# Minibinder mutants against an Achromobacter biotin/lipoyl-containing protein

Target, a biotin/lipoyl-containing protein from Achromobacter: MDIEVVMPAIGAGTTQGKILQWLKQSGDAVKAGDILAEIETDKAVIELEALDSGVLHRIHVPAGDTEVPVGDVIATLLSEGGAAAEAASPPPAPAAVPADAPAAH

Starting minibinder: SRRRRNRRNRRRAERILRKIRALYREFRRLFKKYKGDPRAQRLVFEYIISKINAAARQGGGLPRKFRRRIIIMAFYVKFLVRKKLAQQ

This is the structural model for those sequences.
């Protein structure tokens, strides 16, 4: 399934960023936590970490001087489903919140 | 030693980062499960935000470079969670 990778918001007031460098290319295997790109914002240069494992399918915005609004799609990742989630399963759906249902606020 | 201490700090930071990423996957699962039930989806949202904040606080004692990664990841994941809620 396709997961959209978007230009990240890294702090209050960040509205856009530039992709300085892609560290993965289309077709590359990606594990959650791998660095996908170097992003420059008005606040900082950061490393964009993958949230999911899979294969980097398509880069929509190449590295360069293009300003990309926060939230715009910059790449697509083909996820292998649940395989990536195995090592970092959250605590079982929360002891403090009933299984699947928030019952009340 | 500094090398051993740095490895311990890195492992702790990575554990926190994995927890935050797992919370995002949990959010996506629960949010999809409650499609068509905005009240339940809002409660999932509030729960997940609270858990992300709690996980991020666990990094308070780490050296700055590890704290920075955790803060950025937490902010990014919370942004994605808010974006998803706003789109319905």
């Amino acid at each position: 399934m396709d997961i959209e990778v978007v230009m990240p918001a890294i702090g209050a007031g960040t509205t856009q960023g530039k992709i300085l460098q892609w560290l993965k290319q289309s077709g590359d295997a990606v594990k959650a936590g791998d660095i996908l790109a170097e992003i420059e914002t008005d606040k900082a240069v950061i490393e964009l970490e993958a949230l999911d494992s899979g294969v980097l399918h398509r880069i929509h915005v190449p590295a360069g001087d293009t300003e990309v609004p926060v939230g715009d799609v910059i790449a697509t990742l083909l996820s292998e489903g649940g395989a990536a989630a195995e090592a970092a399963s959250p605590p079982p759906a929360p002891a403090a919140v009933p299984a699947d249902a928030p019952a009340a606020h | 030693s500094r090398r051993r201490r740095n490895r311990r700090n890195r492992r702790r930071a990575e554990r926190i980062l994995r927890k935050i990423r797992a919370l995002y996957r949990e959010f996506r699962r629960l949010f999809k499960k409650y499609k068509g039930d905005p009240r339940a989806q809002r409660l999932v949202f509030e729960y997940i935000i609270s858990k992300i904040n709690a996980a991020a606080r666990q990094g308070g004692g780490l050296p700055r470079k590890f704290r920075r990664r955790i803060i950025i990841m937490a902010f990014y994941v919370k942004f994605l969670v808010r974006k998803k809620l706003a789109q319905q």

All structures and binding effects described here were computed, and none was measured.

## Helix 3 near the target's Glu4 and Gly71

The binder replacements F75E/K83R were predicted to stabilize the complex. Lys83 had rested against the target's Gly71, whereas Arg83 hydrogen-bonded to that backbone and formed a salt bridge with the target's Glu4. Glu75 gave up the phenylalanine's contacts with target residues Ala9, Ile10 and Gly11. The binder shifted, and its Tyr76 gained a hydrogen bond to the target's Val6 backbone. The new polar bonds plausibly outweighed the lost packing, though neither replacement was tried alone. This mutant became the parent.

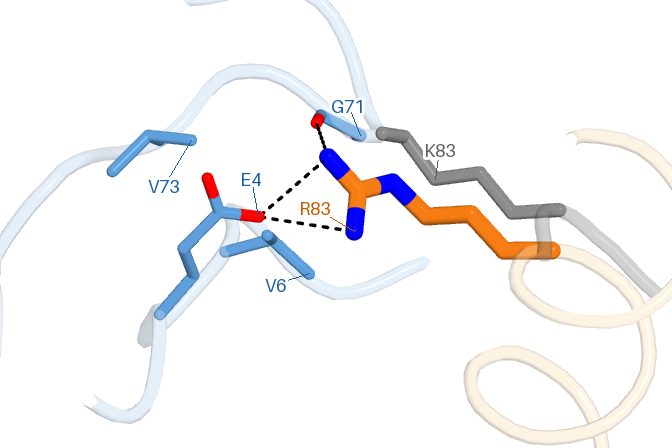
K83R near the target's Glu4 and Gly71, with the old side chain gray, the new one orange and target residues blue. Here and below, any dashes link polar atoms that lie close in one sampled model; the text goes by what most predictions agree on, which may be fewer bonds.

With Y47H/F79Y, the prediction was a strongly destabilized complex. Binder position 47 had no steady contact either way. In a shifted pose, Tyr79 kept the phenylalanine's contacts with the target's Ala9, Val70 and Gly71 but lost Val6, a small difference that hardly explained the result.

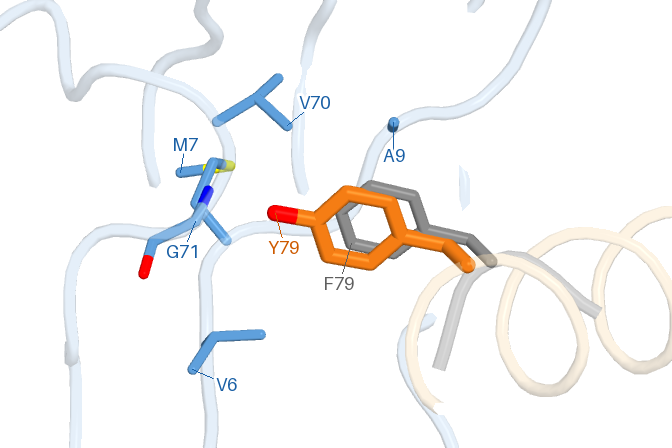
F79Y beside the target's Val6, Ala9, Val70 and Gly71.

L43R/R83I was predicted to destabilize the complex severely, and no reliable binding mode emerged. The binder's Leu43 had touched the target's Val97, an unpromising neighbor for a charge, while isoleucine could reproduce neither of Arg83's polar bonds.

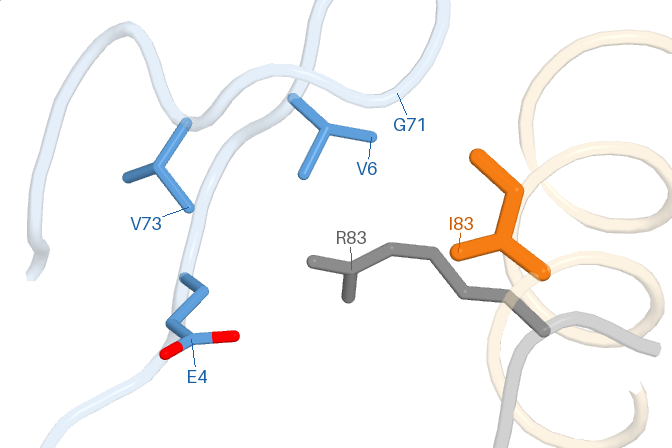
R83I near the target's Glu4 and Gly71.

A40H/R83Y also brought a large predicted destabilization and an uncertain pose. The binder's Ala40 had made no lasting contact. Tyrosine can donate a hydrogen bond but lacks the charge to pair with the target's Glu4, so this mutant and the last both suggested a need for positive charge at 83.

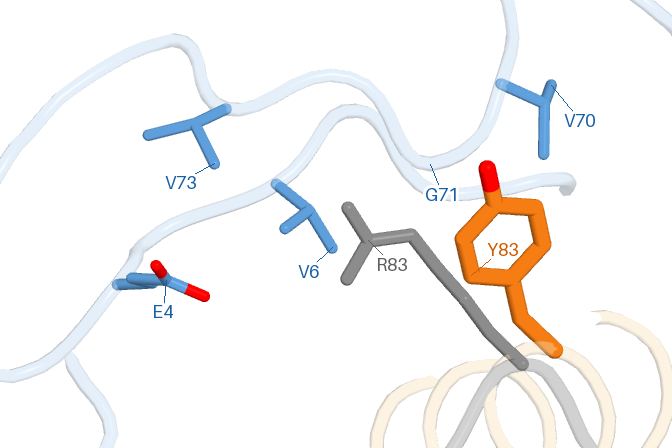
R83Y with the target's Glu4, Val6 and Gly71.

R29I/F79V was predicted to destabilize the complex. Binder position 29 stayed out of contact. Of the target residues that Phe79 had covered, the smaller valine reached only Val70. The pose moved and the binder's Arg83 picked up the target's Val6, apparently too little to make up for the ring.

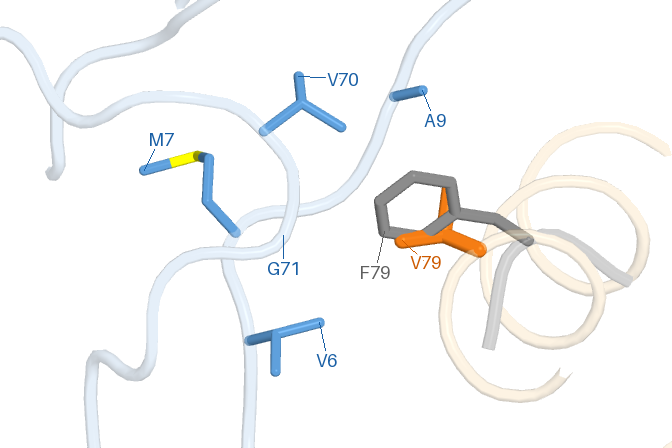
F79V beside the target's Val6, Ala9 and Val70.

## The middle of helix 3 and its flanks

For R28W/Y76F, the complex was predicted to be far less stable, with no trustworthy pose. The binder lost both the charge that had paired Arg28 with the target's Asp52 and the hydroxyl with which Tyr76 could bond to the target's Val6 backbone. Either loss could have been responsible.

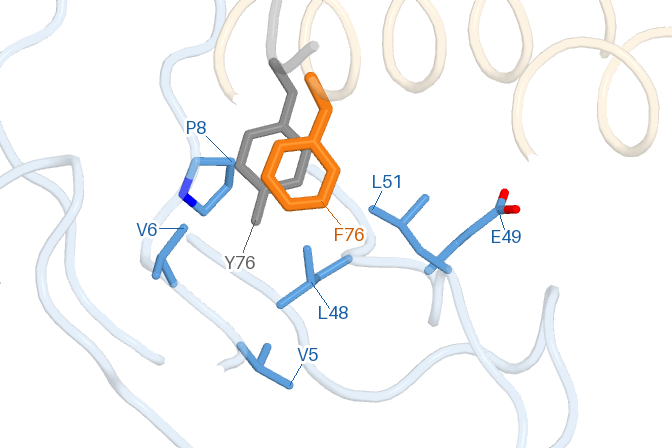
Y76F among the target's Val6, Pro8, Leu48 and Leu51.

R68I/Y76F was likewise predicted to destabilize the complex greatly, leaving the binder's placement unresolved. Its Arg68 had only grazed the target's Ala44, Val45 and Ile46, so suspicion fell on the shared Y76F. Phenylalanine should still fit against the target's Pro8, Leu48 and Leu51, which pointed to the missing hydroxyl without proving it.

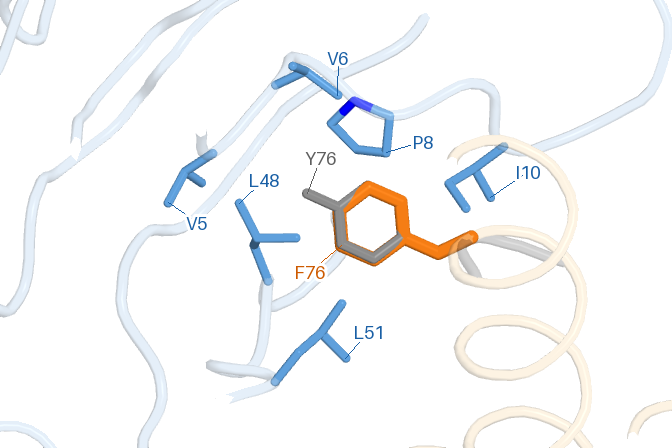
Y76F laid onto the earlier design's pose, near the target's Val6, Pro8 and Leu48.

Y47I/R69S gave a steep predicted drop in the complex's stability and no dependable structure. The binder's Tyr47 had held no steady contact, but its Arg69 had formed a salt bridge with the target's Glu49. A short, neutral serine could not replace that, making it the more visible loss.

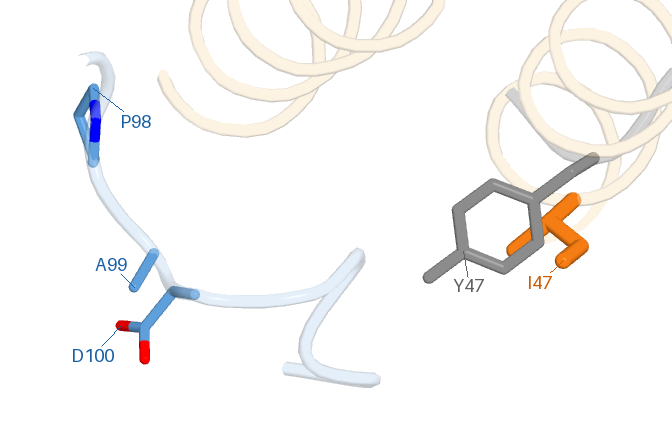
Y47I near the target's Pro98, Ala99 and Asp100.

## Helices 1 and 2 beyond the contact surface

N6F/K51L was predicted to stabilize the complex. Neither binder position touched the target steadily before or after, so the contacts did not explain the gain, although the pose shifted. The more hydrophobic side chains may have altered how the binder's own helices sat together. This mutant became the parent, retaining F75E/K83R.

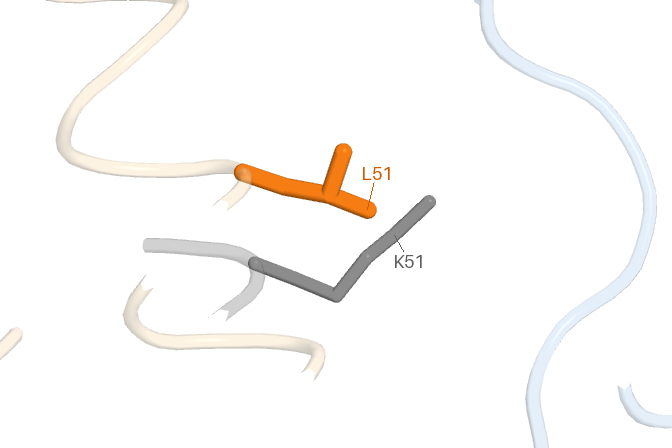
K51L, with no target residue close enough to be drawn.

## Around the target's Glu49, Leu51 and Asp52

L17P/R69M was predicted to destabilize the complex heavily, and its geometry was left in doubt. Methionine offered much of Arg69's length but no charge for the target's Glu49. The binder's Leu17 had only brushed that glutamate, yet proline within a helix disrupts backbone hydrogen bonding, so the fold may also have suffered.

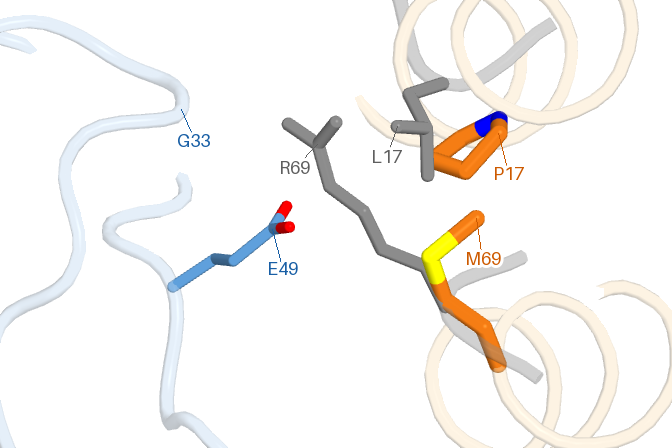
R69M and L17P near the target's Gly33 and Glu49.

A large destabilization was predicted for R21M/R28Y, which yielded no convincing pose. The binder's Arg21 had lain against the target's Ala32 and Leu51, packing that methionine might have imitated. Tyrosine at 28, however, could not keep the salt bridge to the target's Asp52.

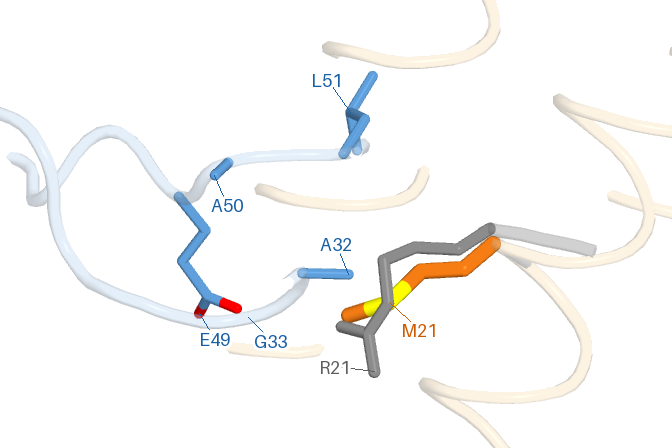
R21M beside the target's Ala32, Glu49 and Leu51.

R21Y/R25Y was predicted to leave the complex much less stable, again without a reliable arrangement. The binder's Arg25 had lacked a steady partner, and a rigid ring may have fitted poorly where Arg21 met the target's Ala32 and Leu51. Removing two positive charges near an acidic surface could also have mattered.

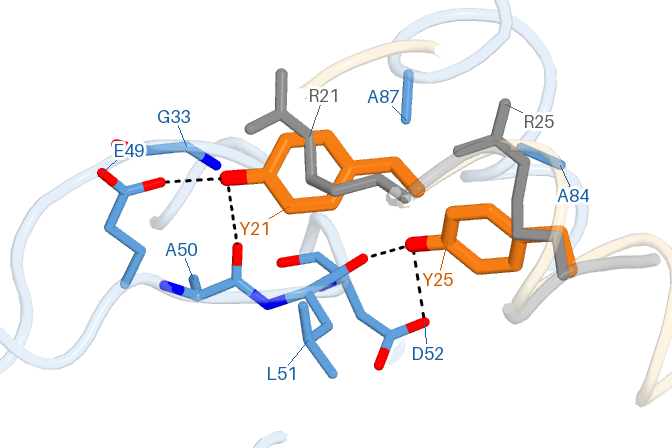
R21Y and R25Y near the target's Glu49, Leu51 and Asp52.

E26S/R28A was predicted to destabilize the complex sharply. Alanine lost Arg28's salt bridge to the target's Asp52, while the binder's Ser26 made only a glancing new contact with the target's Pro102. As the binder moved, its Arg25 gained a hydrogen bond to the target's Leu51 backbone, but its Arg69 and Val77 lost their packing against Glu49 and Leu51. Arg28 may therefore have helped position the whole binder.

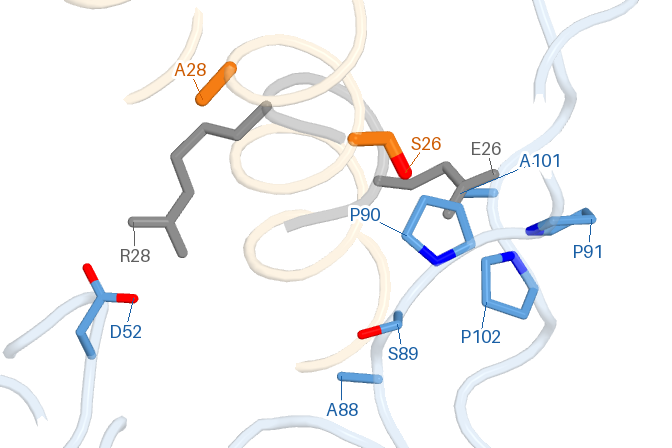
E26S and R28A with the target's Asp52 and Pro102.

## Helix 3 along the target's strands

With M73E/F79W, the predicted destabilization was large and the pose uncertain. The binder's Met73 had lain across the target's Glu49 and Leu51, so glutamate would have faced a like charge and a hydrophobic side chain. Tryptophan may also have been too bulky for Phe79's place by the target's Ala9, Val70 and Gly71.

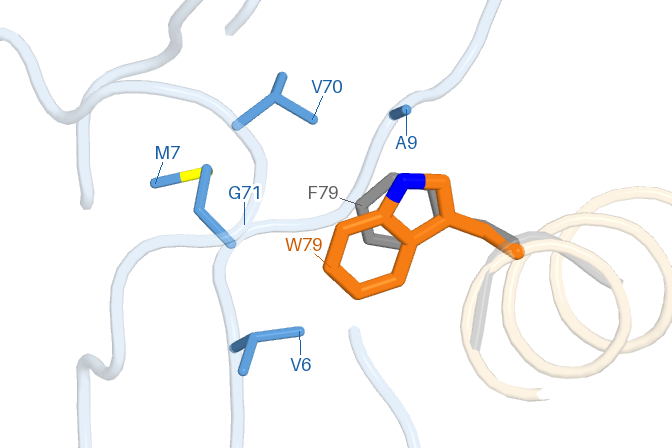
F79W laid onto the earlier design's pose, beside the target's Ala9, Val70 and Gly71.

K33I/I72Q was predicted to make the complex less stable. Binder position 33 remained out of contact. Gln72 still touched the target's Ile46, but a polar amide probably suited it less than isoleucine had. The binder's Arg68 also lost the hydrogen bond it made to the target's Val45 backbone in this parent.

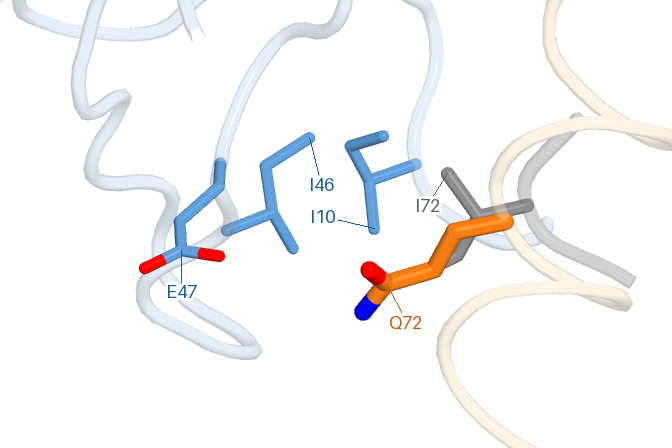
I72Q beside the target's Ile10 and Ile46.

The prediction for A40V/R69Q was a greatly destabilized complex. Binder position 40 had no steady contact in either form. Gln69 hydrogen-bonded to the target's Glu49 but lacked the arginine's salt bridge and packing. Together with the serine and methionine mutants, this suggested that the charge itself mattered.

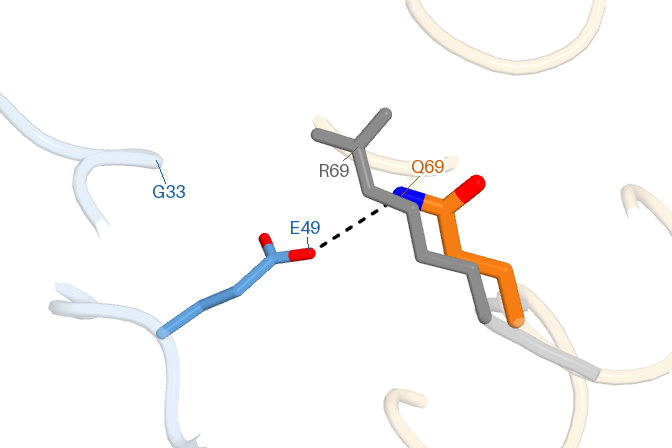
R69Q near the target's Gly33 and Glu49.

E26N/V77A was predicted to destabilize the complex substantially. Alanine no longer reached the target's Leu51 as Val77 had, and the binder's Asn26 merely skimmed the target's Pro91. The pose shifted, bringing the binder's Arg25 against the target's Asp52, which apparently did not compensate for the lost hydrophobic contact.

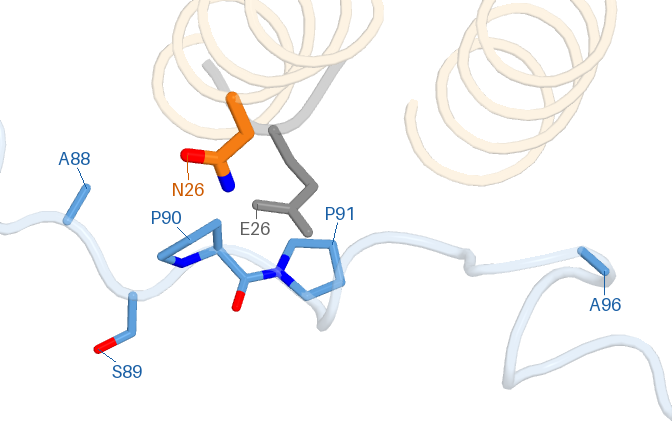
E26N near the target's Ser89, Pro90 and Pro91.

## What this target favors

The best design carried N6F/K51L/F75E/K83R and was predicted, with a confidently modelled interface, to form a far more stable complex than the starting binder: SRRRRFRRNRRRAERILRKIRALYREFRRLFKKYKGDPRAQRLVFEYIISLINAAARQGGGLPRKFRRRIIIMAEYVKFLVRRKLAQQ

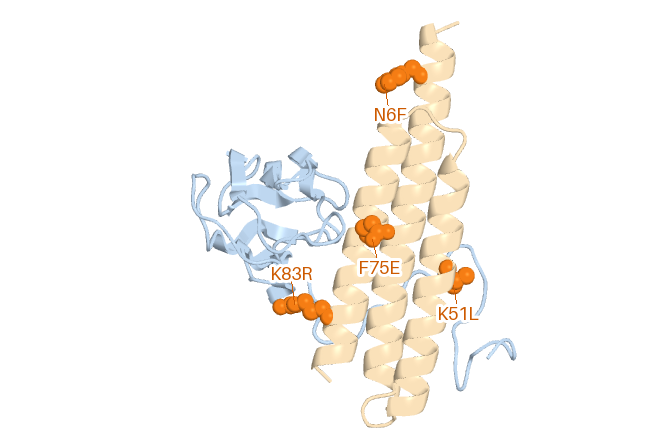
The final complex, with the target pale blue, the binder pale orange and side chains that differ from the start as orange spheres.

The predictions favored hydrophobic packing flanked by arginines. Binder Arg83, Arg69 and Arg28 paired with the target's Glu4, Glu49 and Asp52, and every mutant that neutralized one was predicted to be much less stable. Arg83 and Arg68 also bonded to the target backbone at Gly71 and Val45.

The target's Leu51 gathered the binder's Arg21, Tyr24, Met73, Tyr76 and Val77, and its Ile46 met Ile72. Tyrosine was favored at binder position 76, combining ring packing with a backbone hydrogen bond. At 79, phenylalanine fared better than tyrosine, valine or tryptophan against the target's Ala9, Val70 and Gly71. The ring at 75 appeared dispensable, at least alongside K83R.

The predictions argued against removing those salt bridges, replacing Arg21, putting polar side chains at 72 or 73, shrinking Val77 or placing proline in helix 1. Because replacements always came in pairs, each of these preferences remained an inference.